# Substitutions in an 83-Residue Minibinder Against the Bacterial ApaG Domain

Target, ApaG domain: MTRKTEGVFNLNVTIIAIILILSRKKKLDRDSTPGLSVEIVKLEQIPDERVAPGYSCGFAYTIKVENNSATAVKLESRKWMIKHSDGNIETVEGDGVVGQQPVLKPGDSYTYTSYCLLYGERCSMWGFYFGKDDDENPALWRIPRFDMACGE

Starting minibinder: MKSIDELIENDLETDGPVISSVNPIPVETESGKIIDVYSFFAKSKGKIYLLIHSEEGKSVSFEIDKEEYKEVKEVLKKNGYLE

Structure prediction before any mutation:
Amino acid sequence: MTRKTEGVFNLNVTIIAIILILSRKKKLDRDSTPGLSVEIVKLEQIPDERVAPGYSCGFAYTIKVENNSATAVKLESRKWMIKHSDGNIETVEGDGVVGQQPVLKPGDSYTYTSYCLLYGERCSMWGFYFGKDDDENPALWRIPRFDMACGE
Amino acid sequence: MKSIDELIENDLETDGPVISSVNPIPVETESGKIIDVYSFFAKSKGKIYLLIHSEEGKSVSFEIDKEEYKEVKEVLKKNGYLE
Repeated sequence: MTRKTEGVFNLNVTIIAIILILSRKKKLDRDSTPGLSVEIVKLEQIPDERVAPGYSCGFAYTIKVENNSATAVKLESRKWMIKHSDGNIETVEGDGVVGQQPVLKPGDSYTYTSYCLLYGERCSMWGFYFGKDDDENPALWRIPRFDMACGE
Repeated sequence: MKSIDELIENDLETDGPVISSVNPIPVETESGKIIDVYSFFAKSKGKIYLLIHSEEGKSVSFEIDKEEYKEVKEVLKKNGYLE
């Protein structure tokens, strides 16, 4: 248990209890985000005629994932949180990223486009990719939050 | 689909990490800002991990044993962060 972790968690009793459990044995923490960057490189509202009935609008988002570390990583699954305008948070998770589980060697990038349909006027998305590093240790990477609002 | 609890309790292996969802835990920083902390359990190559990610960009993992997994899981459940 590191001092940095304790400083972030010091005002929540659940976090304190977890820290106490972990502190009973010497633990070696690991950085679980090897140098893989996640960037939303394009966000476009799709034409209204392509939007399925019952939805207010849709957006295409393009994400670039780049491995800036010295080791290979494999993207295996994802979890999305989608906050709709009514305040409801929908989660979507499963294996693969648009049906792929790419291995990214140092310097490799993986770019893909996917879609979100909004049943209200706006939503926010964020999430995580999950996978493993070259030694088969589990890893996760934050997908940064982005906001979408139906235009005209 | 096998749950991570099933894999850990029965010492089963899988081809890749299986990661369970934990509800975000709100934490007050030293500046008074409230951020979310995300926790995940993972199993890979016979080892069990607790992964922790704060909204401020730090992510760490800890290798844990089966007893620690059960204790952390129970703390999360009792406090409403795990189903």

All structures here are computed models, and whether each change raised, lowered or preserved binding was likewise judged by computation, not by measurement.

**Candidate 1.** The first substitution was S59N, on the binder's strand 5. In the template, S59 formed a backbone-to-backbone hydrogen bond with the target's S32 and packed against the target's T33 and L140. The modelled interaction was essentially unchanged, so the template stayed as it was. N59 kept the backbone bond and the T33 contact but lost L140, while the binder's E55 gained a salt bridge with the target's R142. Asparagine is polar like serine and only modestly larger, which probably explains why the site tolerated it.

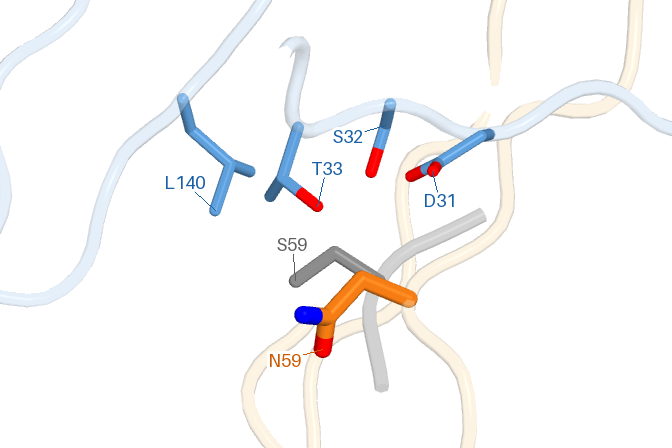
S59N, with the old side chain in gray, the new one in orange and the target's D31, S32, T33 and L140 in blue. Throughout, dashed lines are the polar contacts of just the one model drawn; some don't hold up in repeat predictions, and the text doesn't count them.

**Candidate 2.** L51V + N79S paired a strand 4 position with one on helix 2. L51 packed on the target's P138, A139 and L140, and N79 rested against the target's T14. The pair was computed to be highly unfavorable, and the template was retained. The model no longer placed the binder reliably, so no new contacts can be read. Both new side chains are smaller, and lost contact area is a plausible cause, though the two effects cannot be separated.

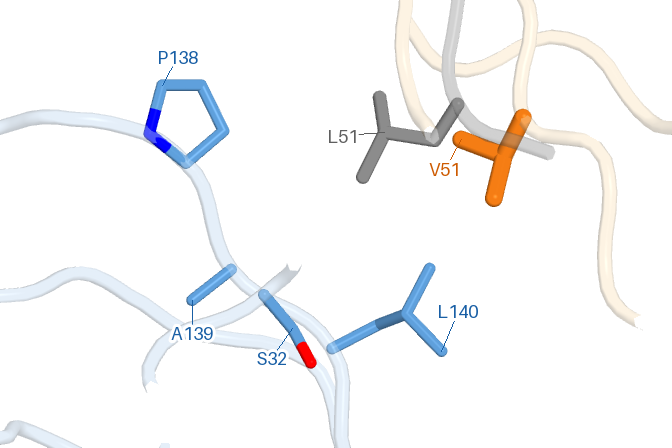
L51V, shown with the target's S32, P138, A139 and L140.

**Candidate 3.** V37A + F40Y changed two neighbors on strand 3. V37 packed on the target's I15, while F40 lay against the target's F128, F130 and L140. The modelled interaction became far weaker, leaving the template in place. The predicted complex lost its definition. Alanine offers less nonpolar surface than valine, and tyrosine brings a hydroxyl into a greasy site; either could have contributed.

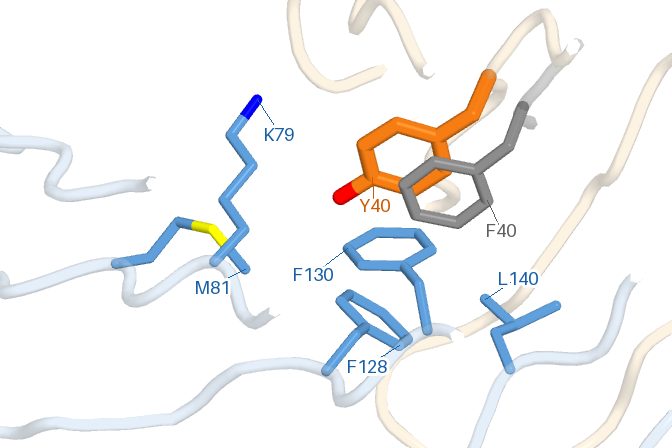
F40Y, shown with the target's K79, M81, F128, F130 and L140.

**Candidate 4.** S21G + E71V removed two polar side chains. S21, on strand 1, hydrogen-bonded to the target's K79 and packed on it; E71, on helix 2, formed a salt bridge with the target's R24 and packed on the target's I21. This pair was computed to be strongly unfavorable and was not adopted. No dependable arrangement emerged from the model. Glycine cannot supply the side-chain hydrogen bond, and valine cannot pair with arginine's charge, so both losses may have counted.

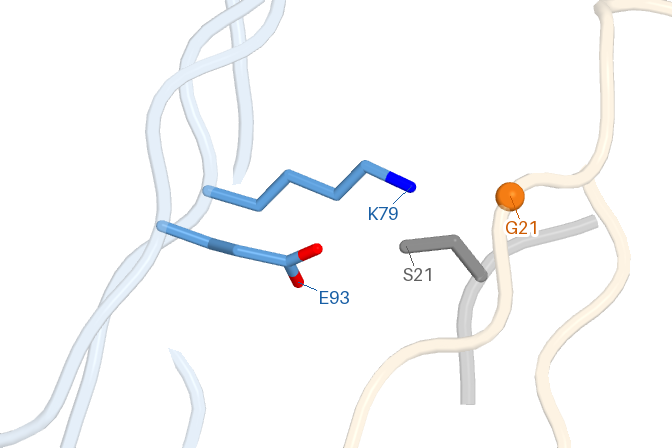
S21G, shown with the target's K79 and E93.

**Candidate 5.** L51G was made alone, at the strand 4 leucine that packed on the target's P138, A139 and L140. The modelled interaction weakened drastically, and the template kept its leucine. The binder could not be placed with confidence. With no second substitution involved, the loss belongs to this position. Glycine has no side chain to cover the nonpolar target surface, which is the likely reason.

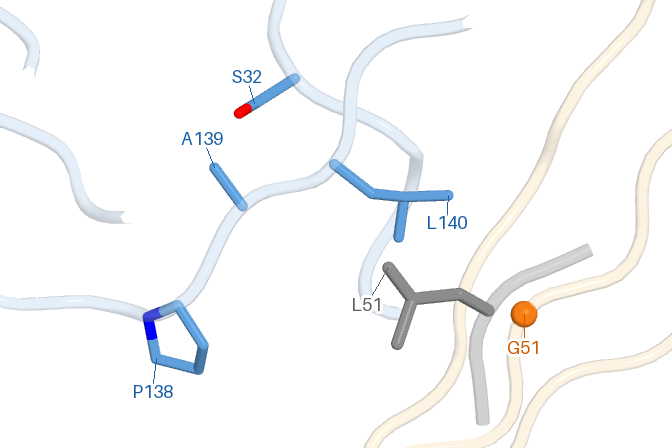
L51G, shown with the target's S32, P138, A139 and L140.

**Candidate 6.** S61D + L76M joined strand 5 to helix 2. S61 made a backbone-to-backbone hydrogen bond with the target's R30, and L76 packed on the target's I18. The pair was computed to be unfavorable, so neither change was carried forward. M76 still met I18, but the binder shifted: D61's backbone bond moved to the target's L28, L51 lost P138 and S59 lost T33. The displaced contacts probably explain the weakening, though they do not show which substitution caused the shift.

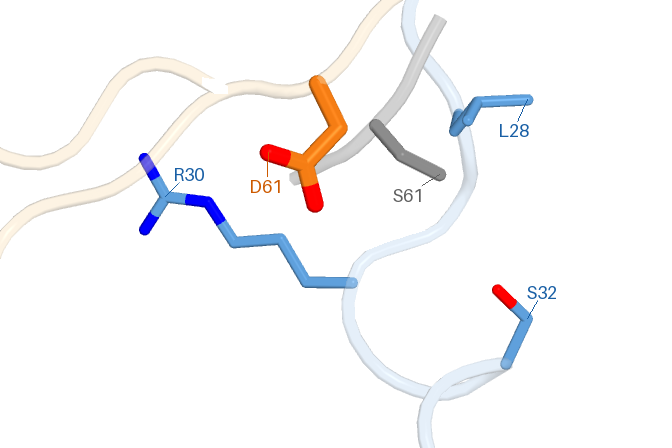
S61D, shown with the target's L28, R30 and S32.

**Candidate 7.** V37K + S61K placed lysines on strands 3 and 5. In the template, V37 packed on the target's I15 and S61 shared a backbone bond with the target's R30. The modelled interaction grew weaker, and the template was kept. K37 still touched I15, and K61 gained a salt bridge with the target's D133. Elsewhere, however, P26 lost its backbone bond to the target's N12, and S59 lost its backbone bond to the target's S32. The new ion pair apparently did not repay these losses.

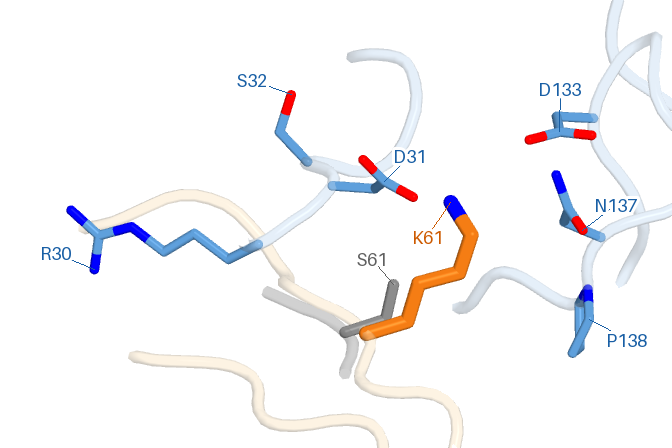
S61K, shown with the target's R30, D31, S32, D133, N137 and P138.

**Candidate 8.** I25L + E68I altered strand 2 and helix 2. I25 packed on the target's N12 and I15; E68 packed on the target's I21 and made a salt bridge with the target's K27. This candidate was computed to be unfavorable, and the template did not change. L25 kept I15 but exchanged N12 for T14. I68 kept I21 but, being uncharged, could not pair with K27, and the binder's D65 also lost its salt bridge with the target's K25. Weaker charge pairing is a reasonable explanation, with I25L's share unresolved.

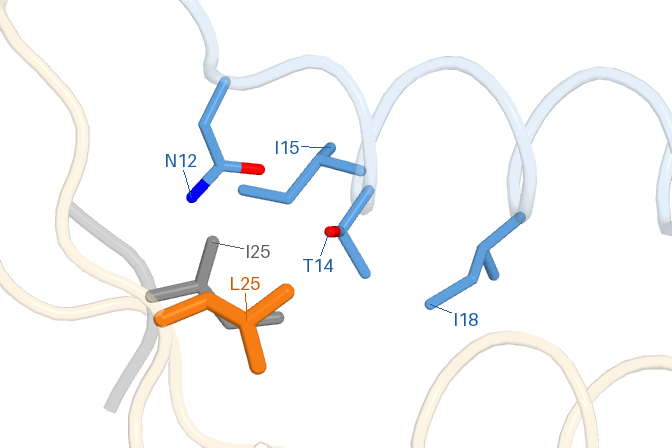
I25L, shown with the target's N12, T14, I15 and I18.

**Candidate 9.** I64E was another lone substitution, in the loop before helix 2. I64 made only slight contact with the target's L22 and K27. The modelled interaction became much weaker, and isoleucine stayed in the template. No trustworthy placement was obtained. The slight original contacts do not account for so large a loss. A charge introduced at a nonpolar position may have disturbed the binder itself, but the model does not establish this.

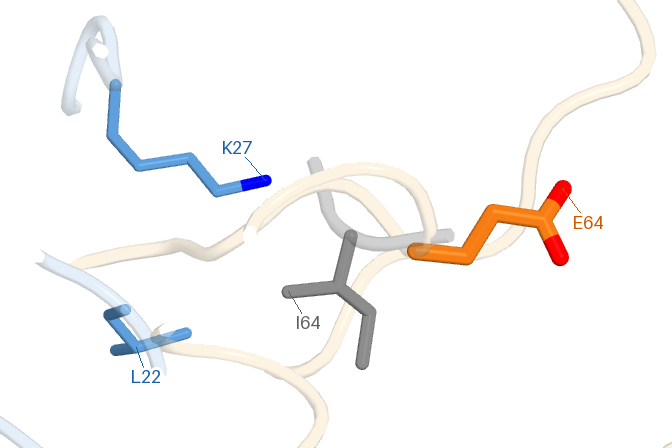
I64E, laid onto the earlier design's pose, with the target's L22 and K27.

**Candidate 10.** P26N + S59L affected strands 2 and 5. P26 formed a backbone hydrogen bond to the target's N12, while S59 had its backbone bond with the target's S32 and packed on the target's T33 and L140. The pair was computed to be highly unfavorable, so the template retained both residues. The predicted interface was lost. Leucine is bulkier than the tolerated asparagine of S59N and is nonpolar, which may have suited this site poorly, but P26N could equally be responsible.

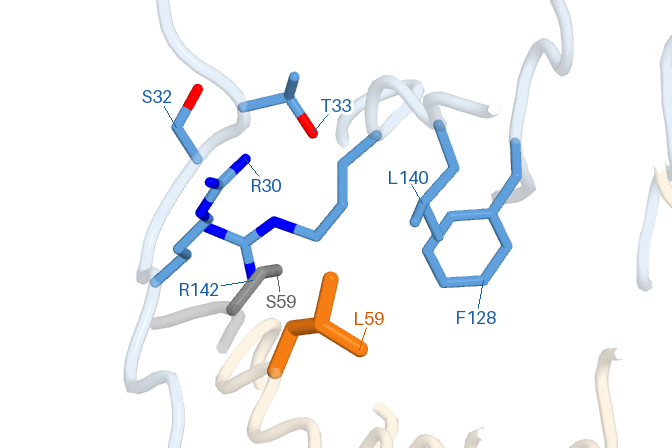
S59L, shown with the target's R30, S32, T33, F128, L140 and R142.

**Candidate 11.** E28Q + L76Q introduced two glutamines. E28, on strand 2, lay at the edge of contact with the target's N10 and L11; L76, on helix 2, packed on the target's I18. The modelled interaction weakened severely, and the template was unchanged. The binder had no well-defined position in the result. A polar amide is a poor match for I18, making L76Q a plausible contributor, but the pair was not taken apart.

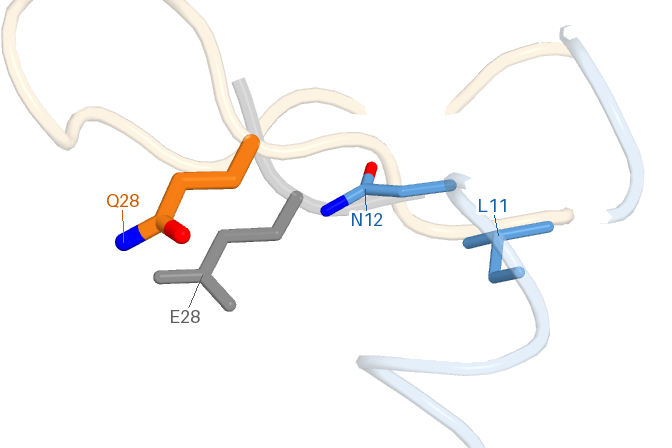
E28Q, shown with the target's L11 and N12.

**Candidate 12.** K58N + D65R combined a strand 5 residue that had no steady target contact with a loop residue, D65, that made a salt bridge with the target's K25. The result was computed to be strongly unfavorable, and the template carried on. The modelled complex was not reliable enough to show replacement contacts. Arginine would put a positive charge where a negative one had paired with lysine, so repulsion is the likeliest cause.

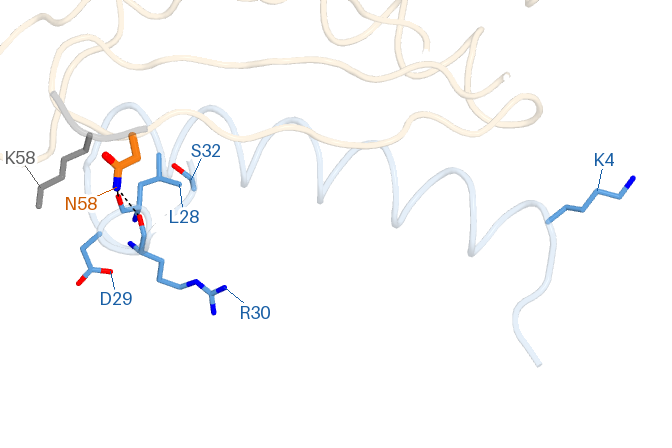
K58N, shown with the target's K4, L28, D29, R30 and S32.

**Candidate 13.** S21Y + V27Y placed tyrosines on strands 1 and 2. S21 hydrogen-bonded to the target's K79 and packed on it, whereas V27 only grazed the target's N12 and I15. The modelled interaction was far weaker, and the template was kept. No clear interface remained. Tyrosine is much larger than either original residue, so crowding is possible at one site or both.

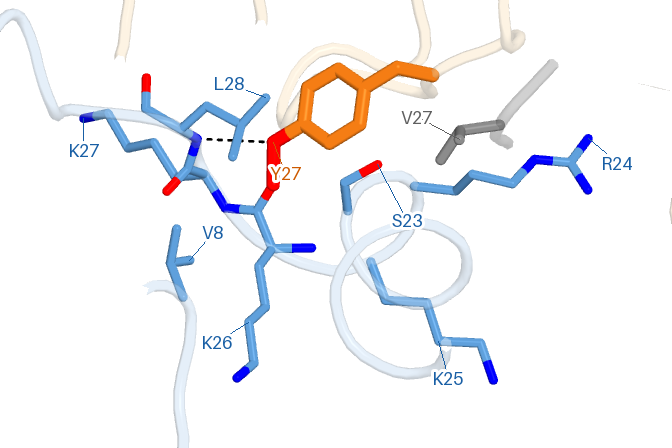
V27Y, shown with the target's V8, S23, R24, K25, K26, K27 and L28.

**Candidate 14.** I52V + E71R changed strand 4 and helix 2. I52 had no steady contact with the target; E71 packed on the target's I21 and formed a salt bridge with the target's R24. The pair was computed to be unfavorable, and the template kept both residues. V52 also made no steady contact, while R71 still packed on I21 without the salt bridge. Placing arginine near the target's arginine likely replaced attraction with repulsion.

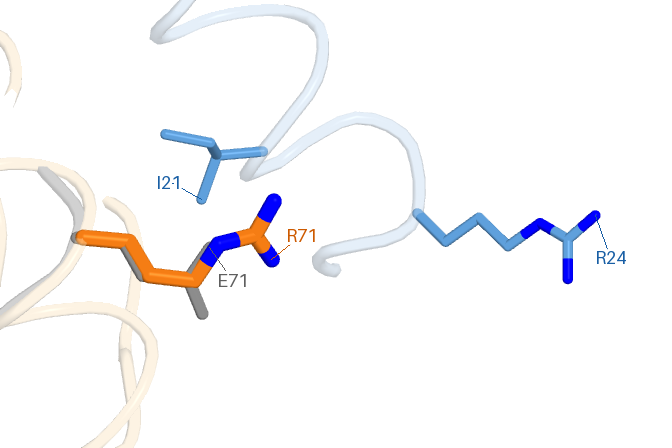
E71R, shown with the target's I21 and R24.

**Candidate 15.** Y38F + S44I removed two hydroxyls from strand 3. Y38 hydrogen-bonded to the target's W126 and packed on F128; S44's side chain hydrogen-bonded to the backbone of the target's E136. The modelled interaction became markedly weaker, so the template stood. The binder's placement was no longer dependable. Neither phenylalanine nor isoleucine can make the side-chain hydrogen bond it replaced, a likely source of the loss.

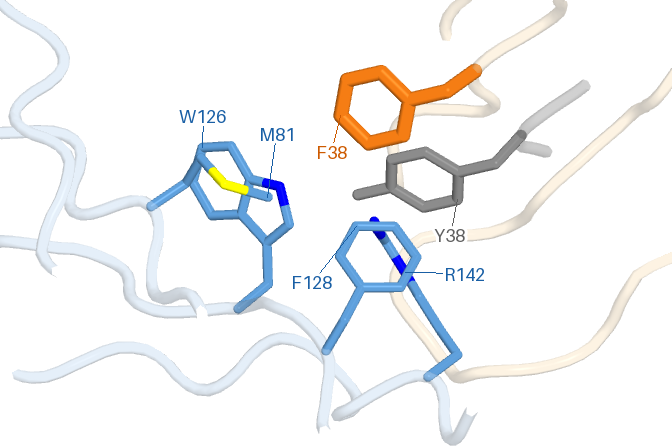
Y38F, shown with the target's M81, W126, F128 and R142.

**Candidate 16.** P17L was a single substitution in the loop before strand 1, where P17 packed on the target's K132 and P138. It was computed to be favorable, and L17 entered the template. The leucine kept both contacts, added packing on the target's G131 and formed a backbone hydrogen bond to the target's E76. Nearby, S44 exchanged its bond to E136 for one to the target's K132. Leucine's larger nonpolar side chain probably helped it cover more of this surface.

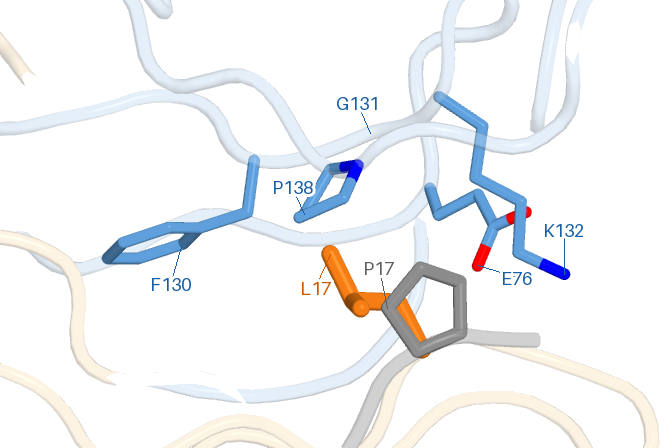
P17L, shown with the target's E76, F130, G131, K132 and P138.

**Candidate 17.** F40M + E63N was built on the template containing L17. F40 packed on the target's F128, F130 and L140, and E63 made a backbone hydrogen bond to the target's K27. The modelled interaction turned out far weaker, and neither change was kept. M40 retained F130 and L140 but lost F128, while N63 preserved its backbone bond. L17 also lost its bond to E76, and S21 its contacts with K79. Methionine lacks the aromatic ring that met F128, a probable part of the cause.

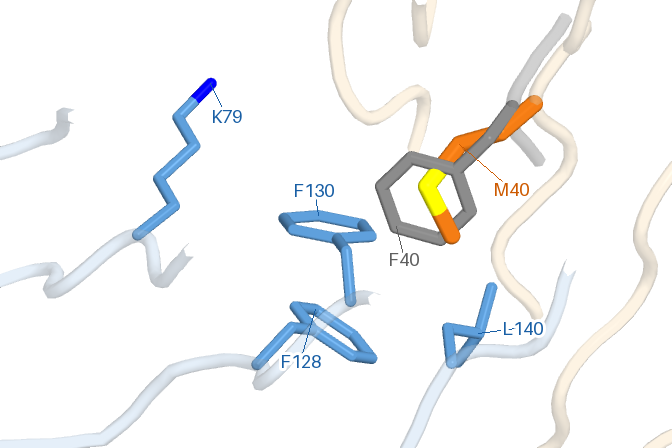
F40M, shown with the target's K79, F128, F130 and L140.

**Candidate 18.** L50T + L51Y changed adjacent strand 4 residues. L50 made marginal contact with the target's I18 and L22; L51 packed on the target's P138 and L140. The pair was computed to be highly unfavorable, and the template remained the L17 design. The model gave no settled interface. Threonine is more polar than leucine, and tyrosine is bulkier and carries a hydroxyl, so either change could have upset the nonpolar fit.

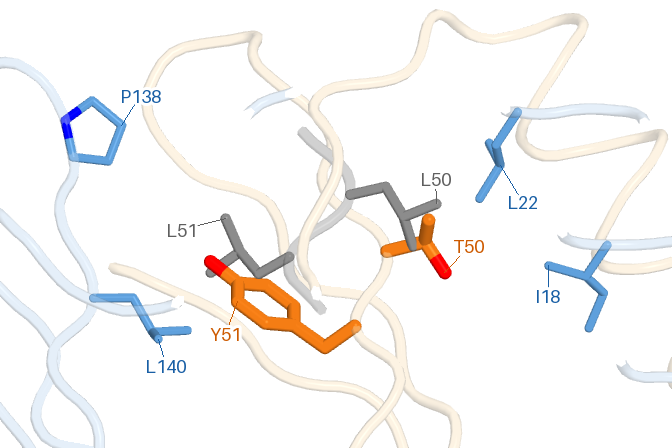
L50T and L51Y, shown with the target's I18, L22, P138 and L140.

**Candidate 19.** P26S + S44D returned to strands 2 and 3. P26 made a backbone hydrogen bond to the target's N12, and in this template S44 hydrogen-bonded to the target's K132. The modelled interaction became stronger, and both substitutions were adopted. S26 was left with only a slight contact to N12, but D44 formed a salt bridge with K132 despite lying near the like-charged E136 of the target. That opposite-charge pairing is the more evident source of the gain, though S26 was never tested separately.

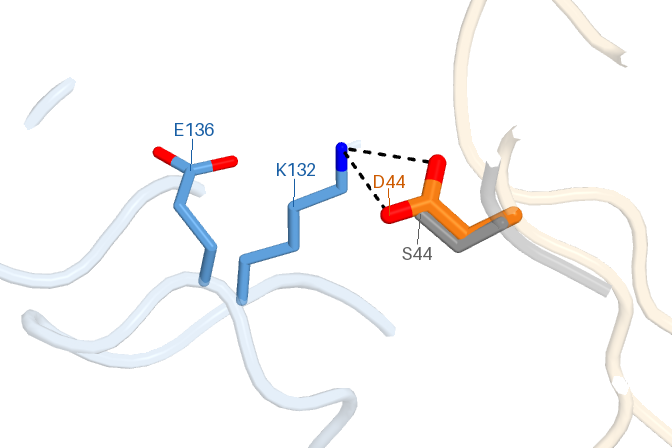
S44D, shown with the target's K132 and E136.

The best design overall carried P17L, P26S and S44D, and its predicted interaction was far stronger than that of the starting minibinder.

Final minibinder: MKSIDELIENDLETDGLVISSVNPISVETESGKIIDVYSFFAKDKGKIYLLIHSEEGKSVSFEIDKEEYKEVKEVLKKNGYLE

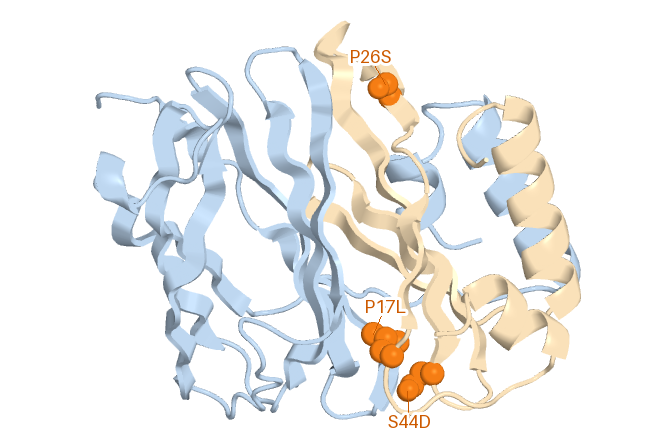
The whole final complex, with the target in pale blue, the binder in pale orange and the side chains that differ from the start as orange spheres.

**What this target wants from a binder**

The predictions favor a nonpolar, partly aromatic center facing the target's F128, F130, P138 and L140. Leucine at binder position 51 has the clearest support: glycine alone was heavily penalized, and valine and tyrosine failed in pairs. Phenylalanine at 40 and tyrosine at 38 also appear valuable, though their replacements were tested only in combinations. Leucine at 17 is favored over proline.

Around that center, charge should complement the target. Aspartate at 44 suits K132, while acidic residues at 65, 68 and 71 pair with K25, K27 and R24. Replacing those three with neutral or basic residues accompanied losses every time, always alongside another change. On helix 2, a nonpolar residue at 76 fits I18; methionine kept that contact, but its pair still weakened.

Strand 5 contributes largely through its backbone. Position 59 accepted asparagine, whereas leucine there failed together with P26N. Serine at 21 offers a small polar partner for K79, and both glycine and tyrosine appeared in losing pairs. Position 26 tolerated serine within a favorable pair.

The predictions advise against trimming or enlarging L51, placing a charge at 64, or putting positive charges opposite the target's basic segment. They also suggest that a new salt bridge is worth little if it costs established contacts, as the lysine pair at 37 and 61 illustrated.